Designing a minibinder for an Acinetobacter Sel1 repeat protein

The target is a Sel1 repeat family protein from Acinetobacter, or possibly one domain of it: MDLIKIIRKLNQIVSHKYHYSSPYHAFKMSESMHTYHRATSYEHLALNQRDPLDLDQLLSEKIQKYQRNAIWYFLHSALKGYSTAQYKLGMIYLQGQLGLSPDKKNAYKWLLLAANQGHLEAQHQLYRLYLQ

The starting design is a 93-residue minibinder: SLEALIGRHVDHVARKAFEILASAGGDDDDDDDDDDDDDAASEEARDRLIDMGSDIIELADSLSLNSPEAVRLLASALAAFLKALQAFIRRNR

Predicted structure:
């Protein structure tokens, strides 16, 4: 890939971020951040389930429901353009978290979207995957 | 129980919708200028679907399914979502 094209793409990403100052885009981004925090709350519930009265079967169903809600709201936030959610969804696919099977194709797709918005950890993960 | 059956149906629909929307929603590298109108309409339809799905999850989690009215609301919302999802699949193939 041509280095000049990479630099131009990164400059387009920066210019696109300034375009998000419009009222519609600011509202959409604010909602996507709120949705992301909702997803992390369900993820926290799935990881920290501590009901001593639950049976193993009932506990498993509760965890699966929280995992379903977490991945749905991560997707919601990522589709609305929140780069942190795009990175998170990419990592979920890469590692096979929250009840998903590992899926490198989808992981690359989501990590690339986050990296194109300047998400540093997503850029790092893409570099690591390139060196493999 | 009716609660359990509806919950499994919501879970099944949400998992299928997630798979469809997650694989379609990351395609922004298309430089085909002839597809601008189709891309905007597809993105808007996808955004509507994700909003509807989130509403269904909230409804399923917050409503007492002991009420026939609550069951009707959830079933109606789910039917509308499935119609919109089927239309999205046909449009985006």
């Amino acid at each position: 890939m041509d280095l000049i094209k990479i630099i131009r793409k990164l400059n387009q990403i920066v210019s696109h971020k300034y375009h998000y100052s419009s009222p519609y885009h600011a509202f959409k981004m604010s909602e996507s951040m709120h949705t992301y925090h909702r997803a992390t709350s369900y993820e926290h519930l799935a990881l920290n389930q501590r009901d001593p009265l639950d049976l193993d079967q009932l506990l498993s169903e509760k965890i699966q429901k929280y995992q379903r809600n977490a991945i749905w709201y991560f997707l919601h936030s990522a589709l609305k353009g929140y780069s942190t959610a795009q990175y998170k969804l990419g990592m979920i696919y890469l590692q096979g978290q929250l009840g998903l099977s590992p899926d490198k194709k989808n992981a690359y797709k989501w990590l690339l979207l986050a990296a194109n918005q300047g998400h540093l950890e997503a850029q790092h993960q893409l570099y690591r995957l390139y060196l493999q | 129980s009716l609660e359990a059956l509806i919950g499994r149906h919501v879970d099944h629909v949400a998992r299928k919708a997630f798979e469809i929307l997650a694989s379609a929603g990351g395609d922004d590298d298309d430089d085909d200028d002839d597809d601008d109108d189709d891309d905007a309409a597809s993105e808007e339809a996808r955004d509507r679907l994700i909003d509807m799905g989130s509403d269904i999850i909230e409804l399923a989690d917050s409503l007492s399914l002991n009420s026939p009215e609550a069951v009707r609301l959830l079933a109606s919302a789910l039917a509308a979502f499935l119609k919109a999802l089927q239309a999205f699949i046909r449009r985006n193939r």

The site is mostly helical. The target offers a nonpolar patch around Ile71, Trp72, Tyr73, Leu75 and Leu79, with basic residues such as Arg38, Lys65, Arg68 and Lys109 nearby, and the binder meets it with its first two helices. All structures and binding outcomes here are computed, not measured. Every mutation is in the binder, and each variant is built on the running best, initially the starting design.

1. Suppose Asp27→Leu/Asp61→Val were present. Loop residue Asp27 only grazes target Lys109, while Asp61 in helix 2 hydrogen-bonds to target Tyr42 and Asn69 and forms salt bridges with Lys65 and Arg68. Would this become a poorer binder? Yes, a far poorer one is predicted, with no reliable pose. Valine cannot make those polar bonds, which makes position 61 the likelier cause, though the two mutations are not separated.

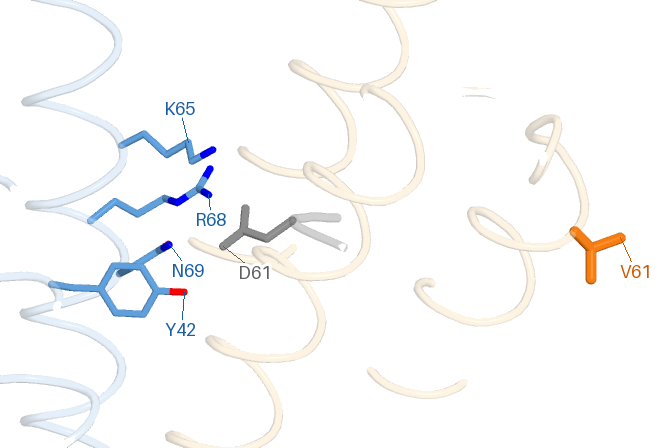
Asp61→Val on the earlier pose beside target Tyr42, Lys65, Arg68 and Asn69, with the old side chain gray, the new one orange and target residues blue. Throughout, dashed lines are the polar contacts of just the one model drawn; the text counts only contacts that most of the models share.

2. Would Asp11→Lys/Ala17→Leu be preferred over the running best? In helix 1, Asp11 packs and pairs its charge with target Arg68, and Ala17 lies against target Trp72. No, the running best is predicted to bind far better, and the variant cannot be placed with confidence. Lysine may repel the arginine, and leucine may crowd the tryptophan.

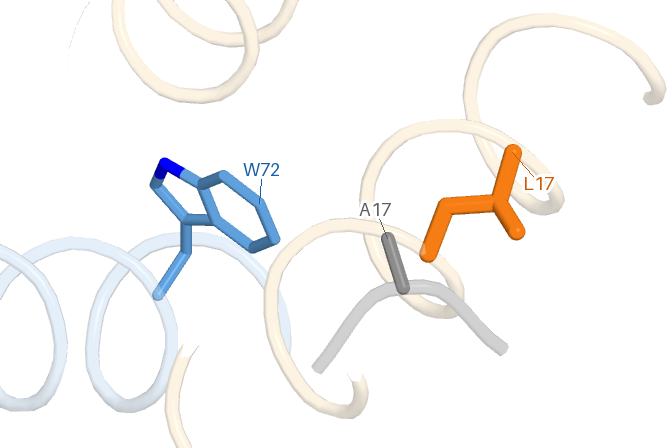
Ala17→Leu on the earlier pose, beside target Trp72.

3. Is Asp11→Pro/Ala22→Leu a stronger binder than the running best? Besides Asp11, the partner of target Arg68, this changes Ala22, which touches target Leu75 and hydrogen-bonds through its backbone to Lys109. No, it is predicted to be much weaker, and no dependable complex emerges. Proline lacks the backbone NH that a helix needs, and leucine may not fit where alanine did.

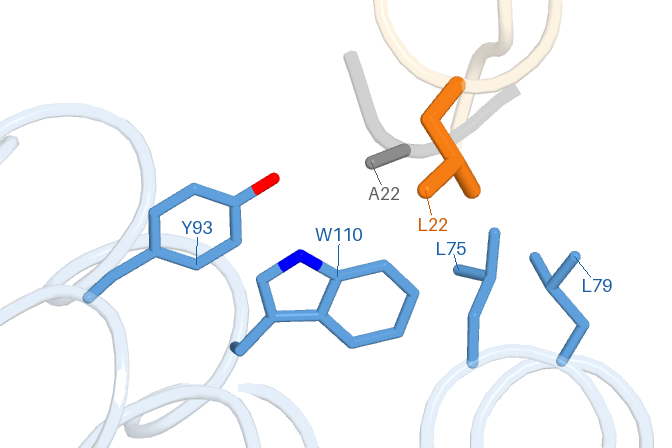
Ala22→Leu on the earlier pose, near target Leu75, Leu79, Tyr93 and Trp110.

4. Could Phe18→Lys/Gly53→Ala give the binder a tighter hold? Phe18 in helix 1 nestles among target Ile71, Trp72, Leu75, Leu89, Tyr93 and Leu100, while Gly53 in helix 2 just brushes Trp72. No, the modelled hold is far looser and the pose uncertain. Burying a charge in so nonpolar a pocket is probably costly, although the added methyl at 53 could also contribute.

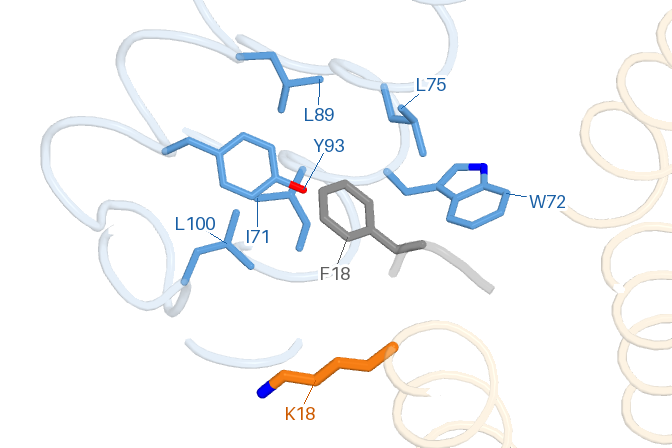
Phe18→Lys on the earlier pose, among target Ile71, Trp72, Leu75, Leu89, Tyr93 and Leu100.

5. Is Ala14→Tyr/Phe18→Leu something we would regret ordering? Ala14 in helix 1 lightly touches target Arg68 and Trp72, and Phe18 occupies the nonpolar pocket. Probably, as predicted binding gets worse. Tyr14 packs on both of those residues, but Leu18 keeps only target Ile71, Leu75 and Leu100, losing Trp72, Leu89 and Tyr93. The pose shifts: binder Ile57 and Phe81 gain contacts, while Asp61 loses its bonds to target Lys65 and Asn69. Leucine may underfill the pocket, or tyrosine may push the binder aside.

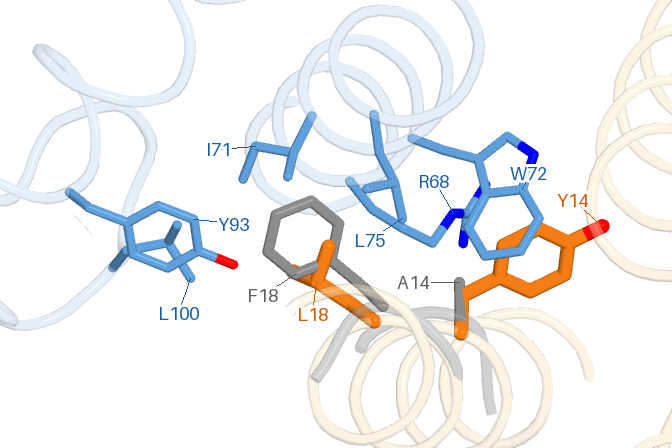
Phe18→Leu/Ala14→Tyr, with the old binder on the new pose, near target Arg68, Ile71, Trp72, Leu75, Tyr93 and Leu100.

6. Suppose we make Ile57→Val/Glu58→Asp in helix 2, where Ile57 rests on target Trp72 and Tyr73 and Glu58 forms a salt bridge with target Arg38. Would the binder be poorer? Yes, much poorer in the prediction, which finds no trustworthy pose. Each mutation keeps the chemistry but removes a carbon, so reach seems to matter at one or both positions.

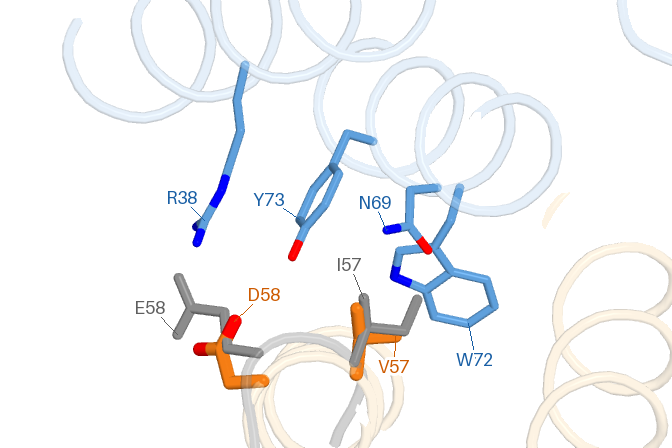
Glu58→Asp/Ile57→Val on the earlier pose, near target Arg38, Asn69, Trp72 and Tyr73.

7. Would Asp28→Ala/Ile50→Lys be preferred for engaging the target? Loop residue Asp28 leans on target Leu113, and Ile50 in helix 2 packs against target Trp72, Leu75, His76 and Leu79. No, the running best is expected to bind far better, and the variant's placement is unresolved. Lysine brings charge to a largely nonpolar surface, a plausible cause, though the loop mutation cannot be excluded.

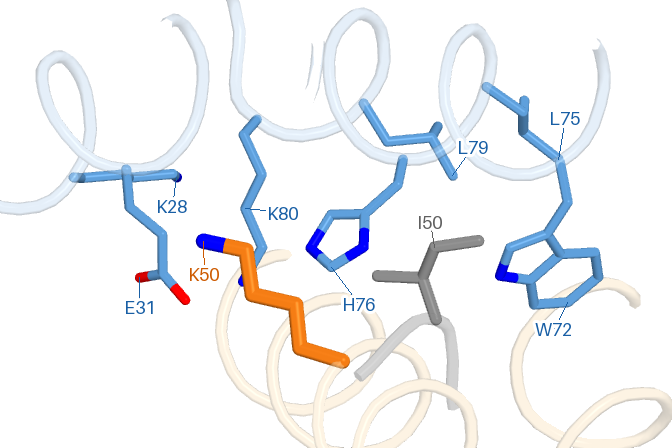
Ile50→Lys on the earlier pose, with target Lys28, Glu31, Trp72, Leu75, His76, Leu79 and Lys80.

8. Is Asp11→Glu/Phe81→Tyr the stronger binder? Asp11 pairs with target Arg68, and Phe81 in helix 3 is just within reach of target Trp72. No, it is computed to be far weaker, without a convincing pose. Both mutations are conservative, and the contacts do not explain so large a loss.

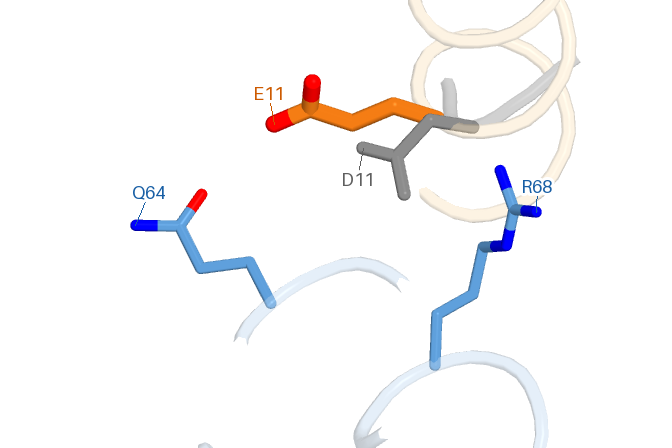
Asp11→Glu on the earlier pose, beside target Gln64 and Arg68.

9. Could Ile50→Val/Ser54→Pro tighten the hold? Ile50 covers the target patch from Trp72 to Leu79, and Ser54, a turn further along helix 2, hydrogen-bonds to target Trp72 and His76. No, the predicted hold is much looser, with no settled binding mode. Proline removes the hydroxyl and probably distorts the helix, while valine offers less surface for packing.

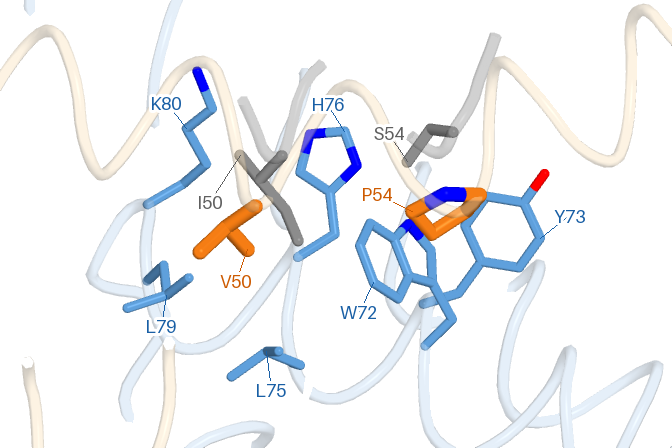
Ile50→Val/Ser54→Pro on the earlier pose, near target Trp72, Tyr73, Leu75, His76, Leu79 and Lys80.

10. Would we regret ordering Ala4→Arg/Glu19→Gln? Both positions are in helix 1, and neither residue has a consistent contact with the target. No, predicted binding improves, and this variant becomes the running best. Arg4 forms a salt bridge with target Glu61, while Gln19 still has no steady partner. Elsewhere, binder Ala80 meets target Val14, and binder Asp61 loses its salt bridge to target Lys65. The new charge pair is the most visible explanation, but the mutations are only tested together.

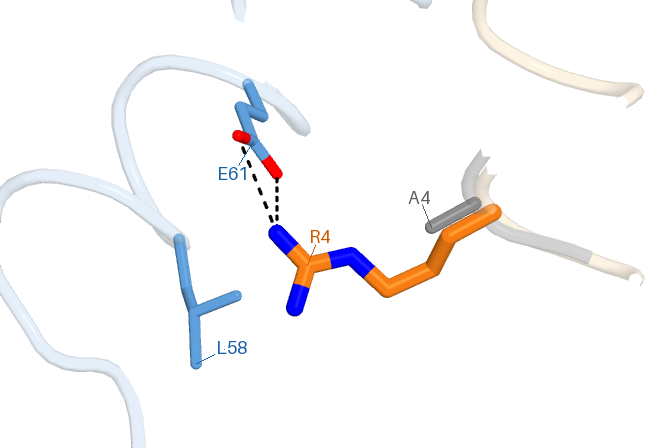
Ala4→Arg, with the old binder on the new pose, near target Leu58 and Glu61.

11. Suppose Ile50→Val/Ile57→Asn were added to this new running best. These two isoleucines both pack on target Trp72, with Ile50 also reaching Leu75, His76 and Leu79, and Ile57 reaching Tyr73. Would binding be poorer? Yes, far poorer by prediction, and the pose is in doubt. Shrinking one and making the other polar probably weakens the nonpolar cover over the tryptophan.

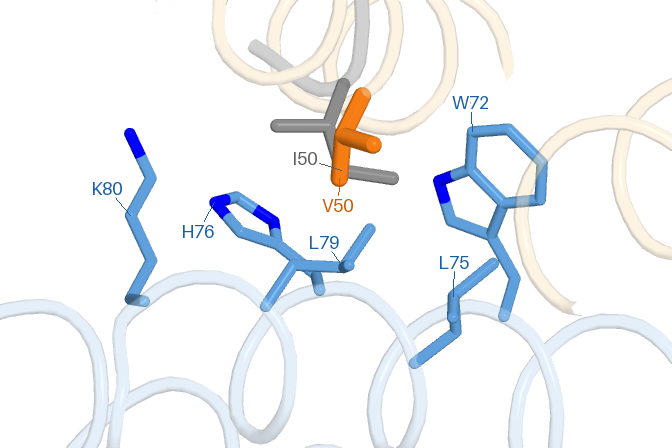
Ile50→Val beside target Trp72, Leu75, His76, Leu79 and Lys80.

12. Would Phe18→Lys/Leu63→Val be preferred over the running best? Phe18 sits in its pocket, and loop residue Leu63 touches target Ile6. No, the running best binds far better in the model, which cannot place the variant reliably. Lys18 has now accompanied a large loss with two different partners, strengthening the inference that the pocket disfavors charge.

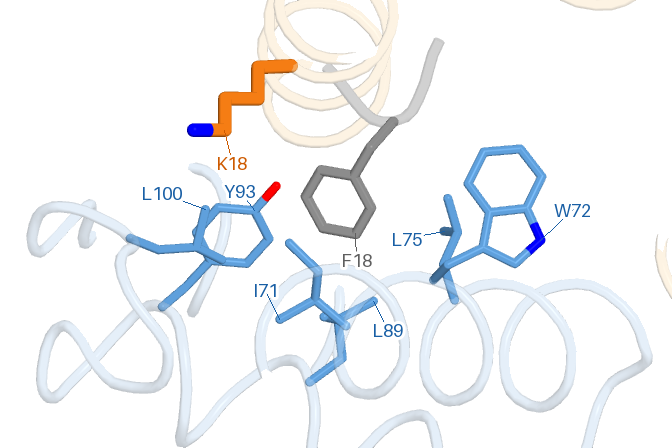
Phe18→Lys on the earlier pose, surrounded by target Ile71, Trp72, Leu75, Leu89, Tyr93 and Leu100.

13. Is Ser23→Thr/Gly26→Ala stronger than the running best? Near the end of helix 1, Ser23 makes a backbone hydrogen bond to target Lys109, and Gly26 skims target Lys109, Trp110 and Leu113. Yes, it is predicted to be stronger, and both mutations are carried forward. Thr23 loses that bond and only brushes target Asn106, but Ala26 packs on Lys109 and Trp110, and binder Asp27 gains a salt bridge to Lys109. Alanine adds a methyl and favors helix more than glycine does, so it may steady this end, though its share is not isolated.

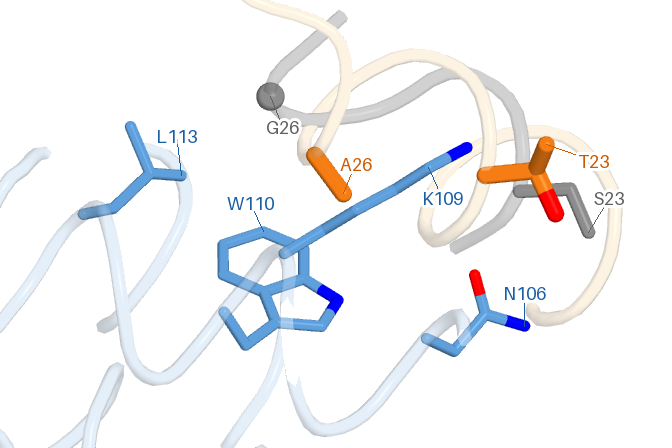
Gly26→Ala/Ser23→Thr near target Asn106, Lys109, Trp110 and Leu113.

14. Could Ile50→Val/Ser54→Pro give a tighter hold on this updated background? Ile50 still packs on the target's nonpolar patch, and Ser54 still bonds to target Trp72 and His76. No, the modelled hold is again far looser, with no credible pose. The gains in helix 1 apparently cannot offset a disturbance in the middle of helix 2.

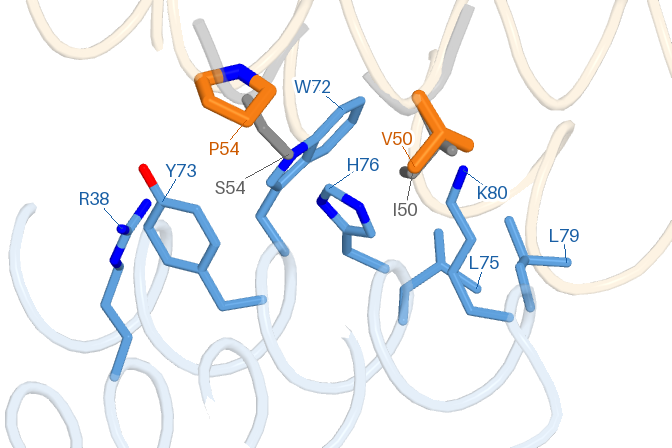
Ile50→Val/Ser54→Pro on the earlier pose, with target Arg38, Trp72, Tyr73, Leu75, His76, Leu79 and Lys80.

15. Is Asp27→Asn/Asp29→Val an order we would regret? In the acidic loop, Asp27 forms its salt bridge with target Lys109, and Asp29 has no regular partner. Not really, since predicted binding is about the same, and the running best stays. Asn27 hydrogen-bonds to Lys109, Val29 packs on target Lys109, Leu112 and Leu113, and binder Asp30 takes over the salt bridge. The loop seems able to trade one contact for another without net gain.

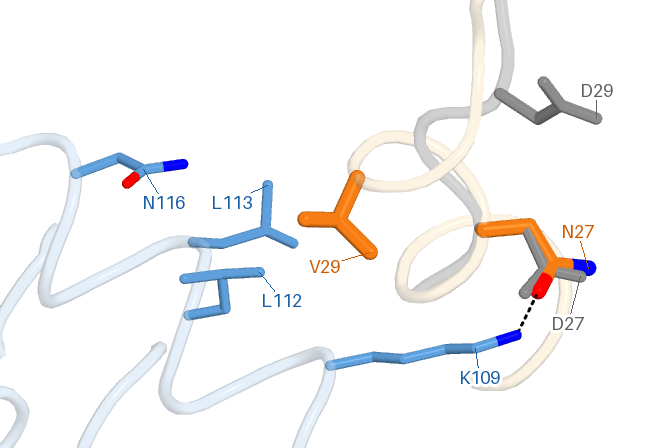
Asp29→Val/Asp27→Asn, with the old binder on the new pose, near target Lys109, Leu112, Leu113 and Asn116.

16. Suppose Asp11→Asn/Ile50→Val were present. In the running best, Asp11 simply packs on target Arg68, and Ile50 spans target Trp72, Leu75, His76 and Leu79. Would the binder be poorer? Yes, a far poorer one is predicted. Asn11 keeps its packing and adds a hydrogen bond to Arg68, but Val50 retains only His76. The pose shifts, and among the contacts lost is the salt bridge from binder Asp47 to target Lys28. The thinner packing at 50 is a likely cause, though the lost charge at 11 may also matter.

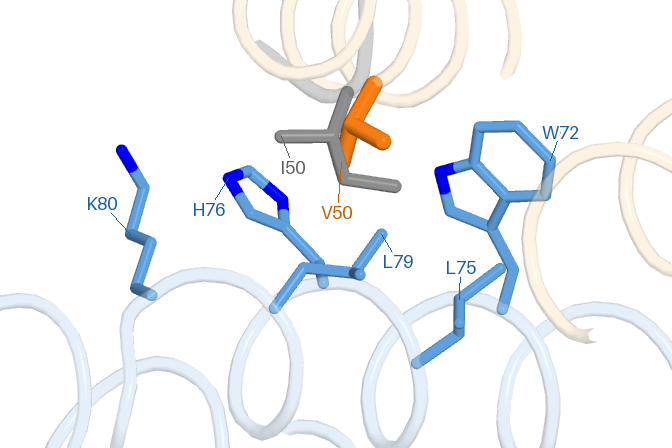
Ile50→Val with target Trp72, Leu75, His76, Leu79 and Lys80.

17. Would Asp11→Asn/Ile57→Asn be preferred for engaging the target? Asp11 lies against target Arg68, and Ile57 against target Trp72 and Tyr73. No, the running best is predicted to bind far better. Asn11 still packs on Arg68, whereas Asn57 only grazes target Arg68, Asn69, Trp72 and Tyr73. Binder Leu21 gains a contact with Trp72, but binder Met52, Ile56 and Leu59 come away from target Tyr18, Ile13 and Lys9, respectively. A small polar amide probably seats helix 2 poorly on the aromatic rings, although Asn11 is again not cleared.

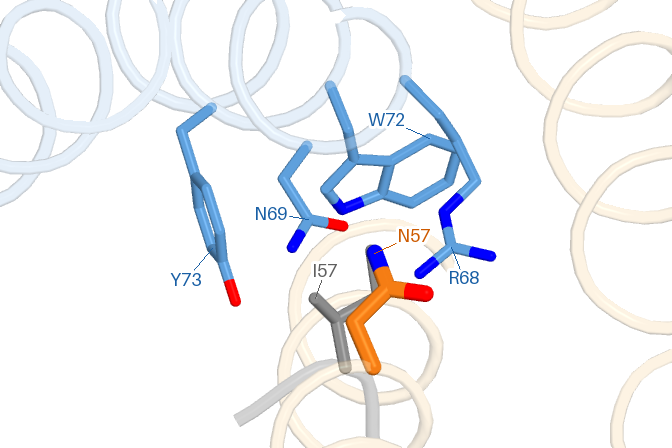
Ile57→Asn near target Arg68, Asn69, Trp72 and Tyr73.

The best design overall is variant 13, carrying Ala4→Arg/Glu19→Gln/Ser23→Thr/Gly26→Ala. It is predicted to bind better than the start, with a confidently modelled interface: SLERLIGRHVDHVARKAFQILATAGADDDDDDDDDDDDDAASEEARDRLIDMGSDIIELADSLSLNSPEAVRLLASALAAFLKALQAFIRRNR

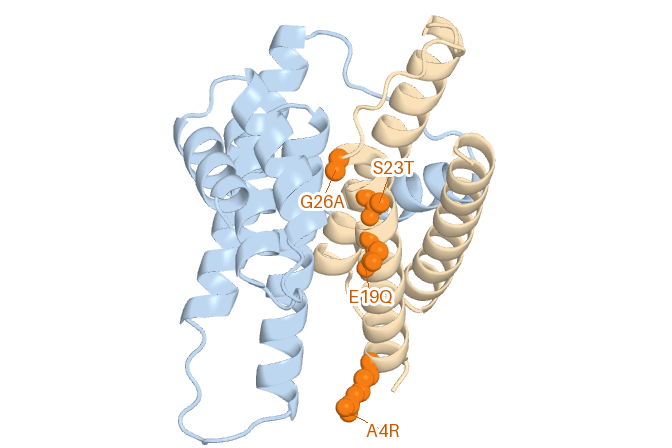
The whole final complex, with the target pale blue, the binder pale orange and side chains that differ from the start as orange spheres.

What does this target want from a binder? Since mutations always come in pairs, each preference is an inference. The predictions favor a nonpolar center: a large aromatic at binder position 18 for the pocket beside target Trp72, and full-length isoleucines at 50 and 57. Around it they favor keeping small residues at 14, 17 and 22, and Ser54 for hydrogen bonds to target Trp72 and His76. Binder Leu59, Leu63 and Leu73 also pack on the target's first helix in the final model.

At the rim, the predictions favor complementary charges: binder Asp11 beside target Arg68, Glu58 with Arg38, and Asp61 with Lys65, a salt bridge present again in the final model. The improvements add binder Arg4 opposite target Glu61 and Ala26 against target Lys109 and Trp110, while the loop at 27 and 29 tolerates some change. The things to avoid are charged, polar or shorter side chains in the nonpolar center, proline within the contacting helices, and replacing Asp11, Glu58 or Asp61, even conservatively at 11 or 58.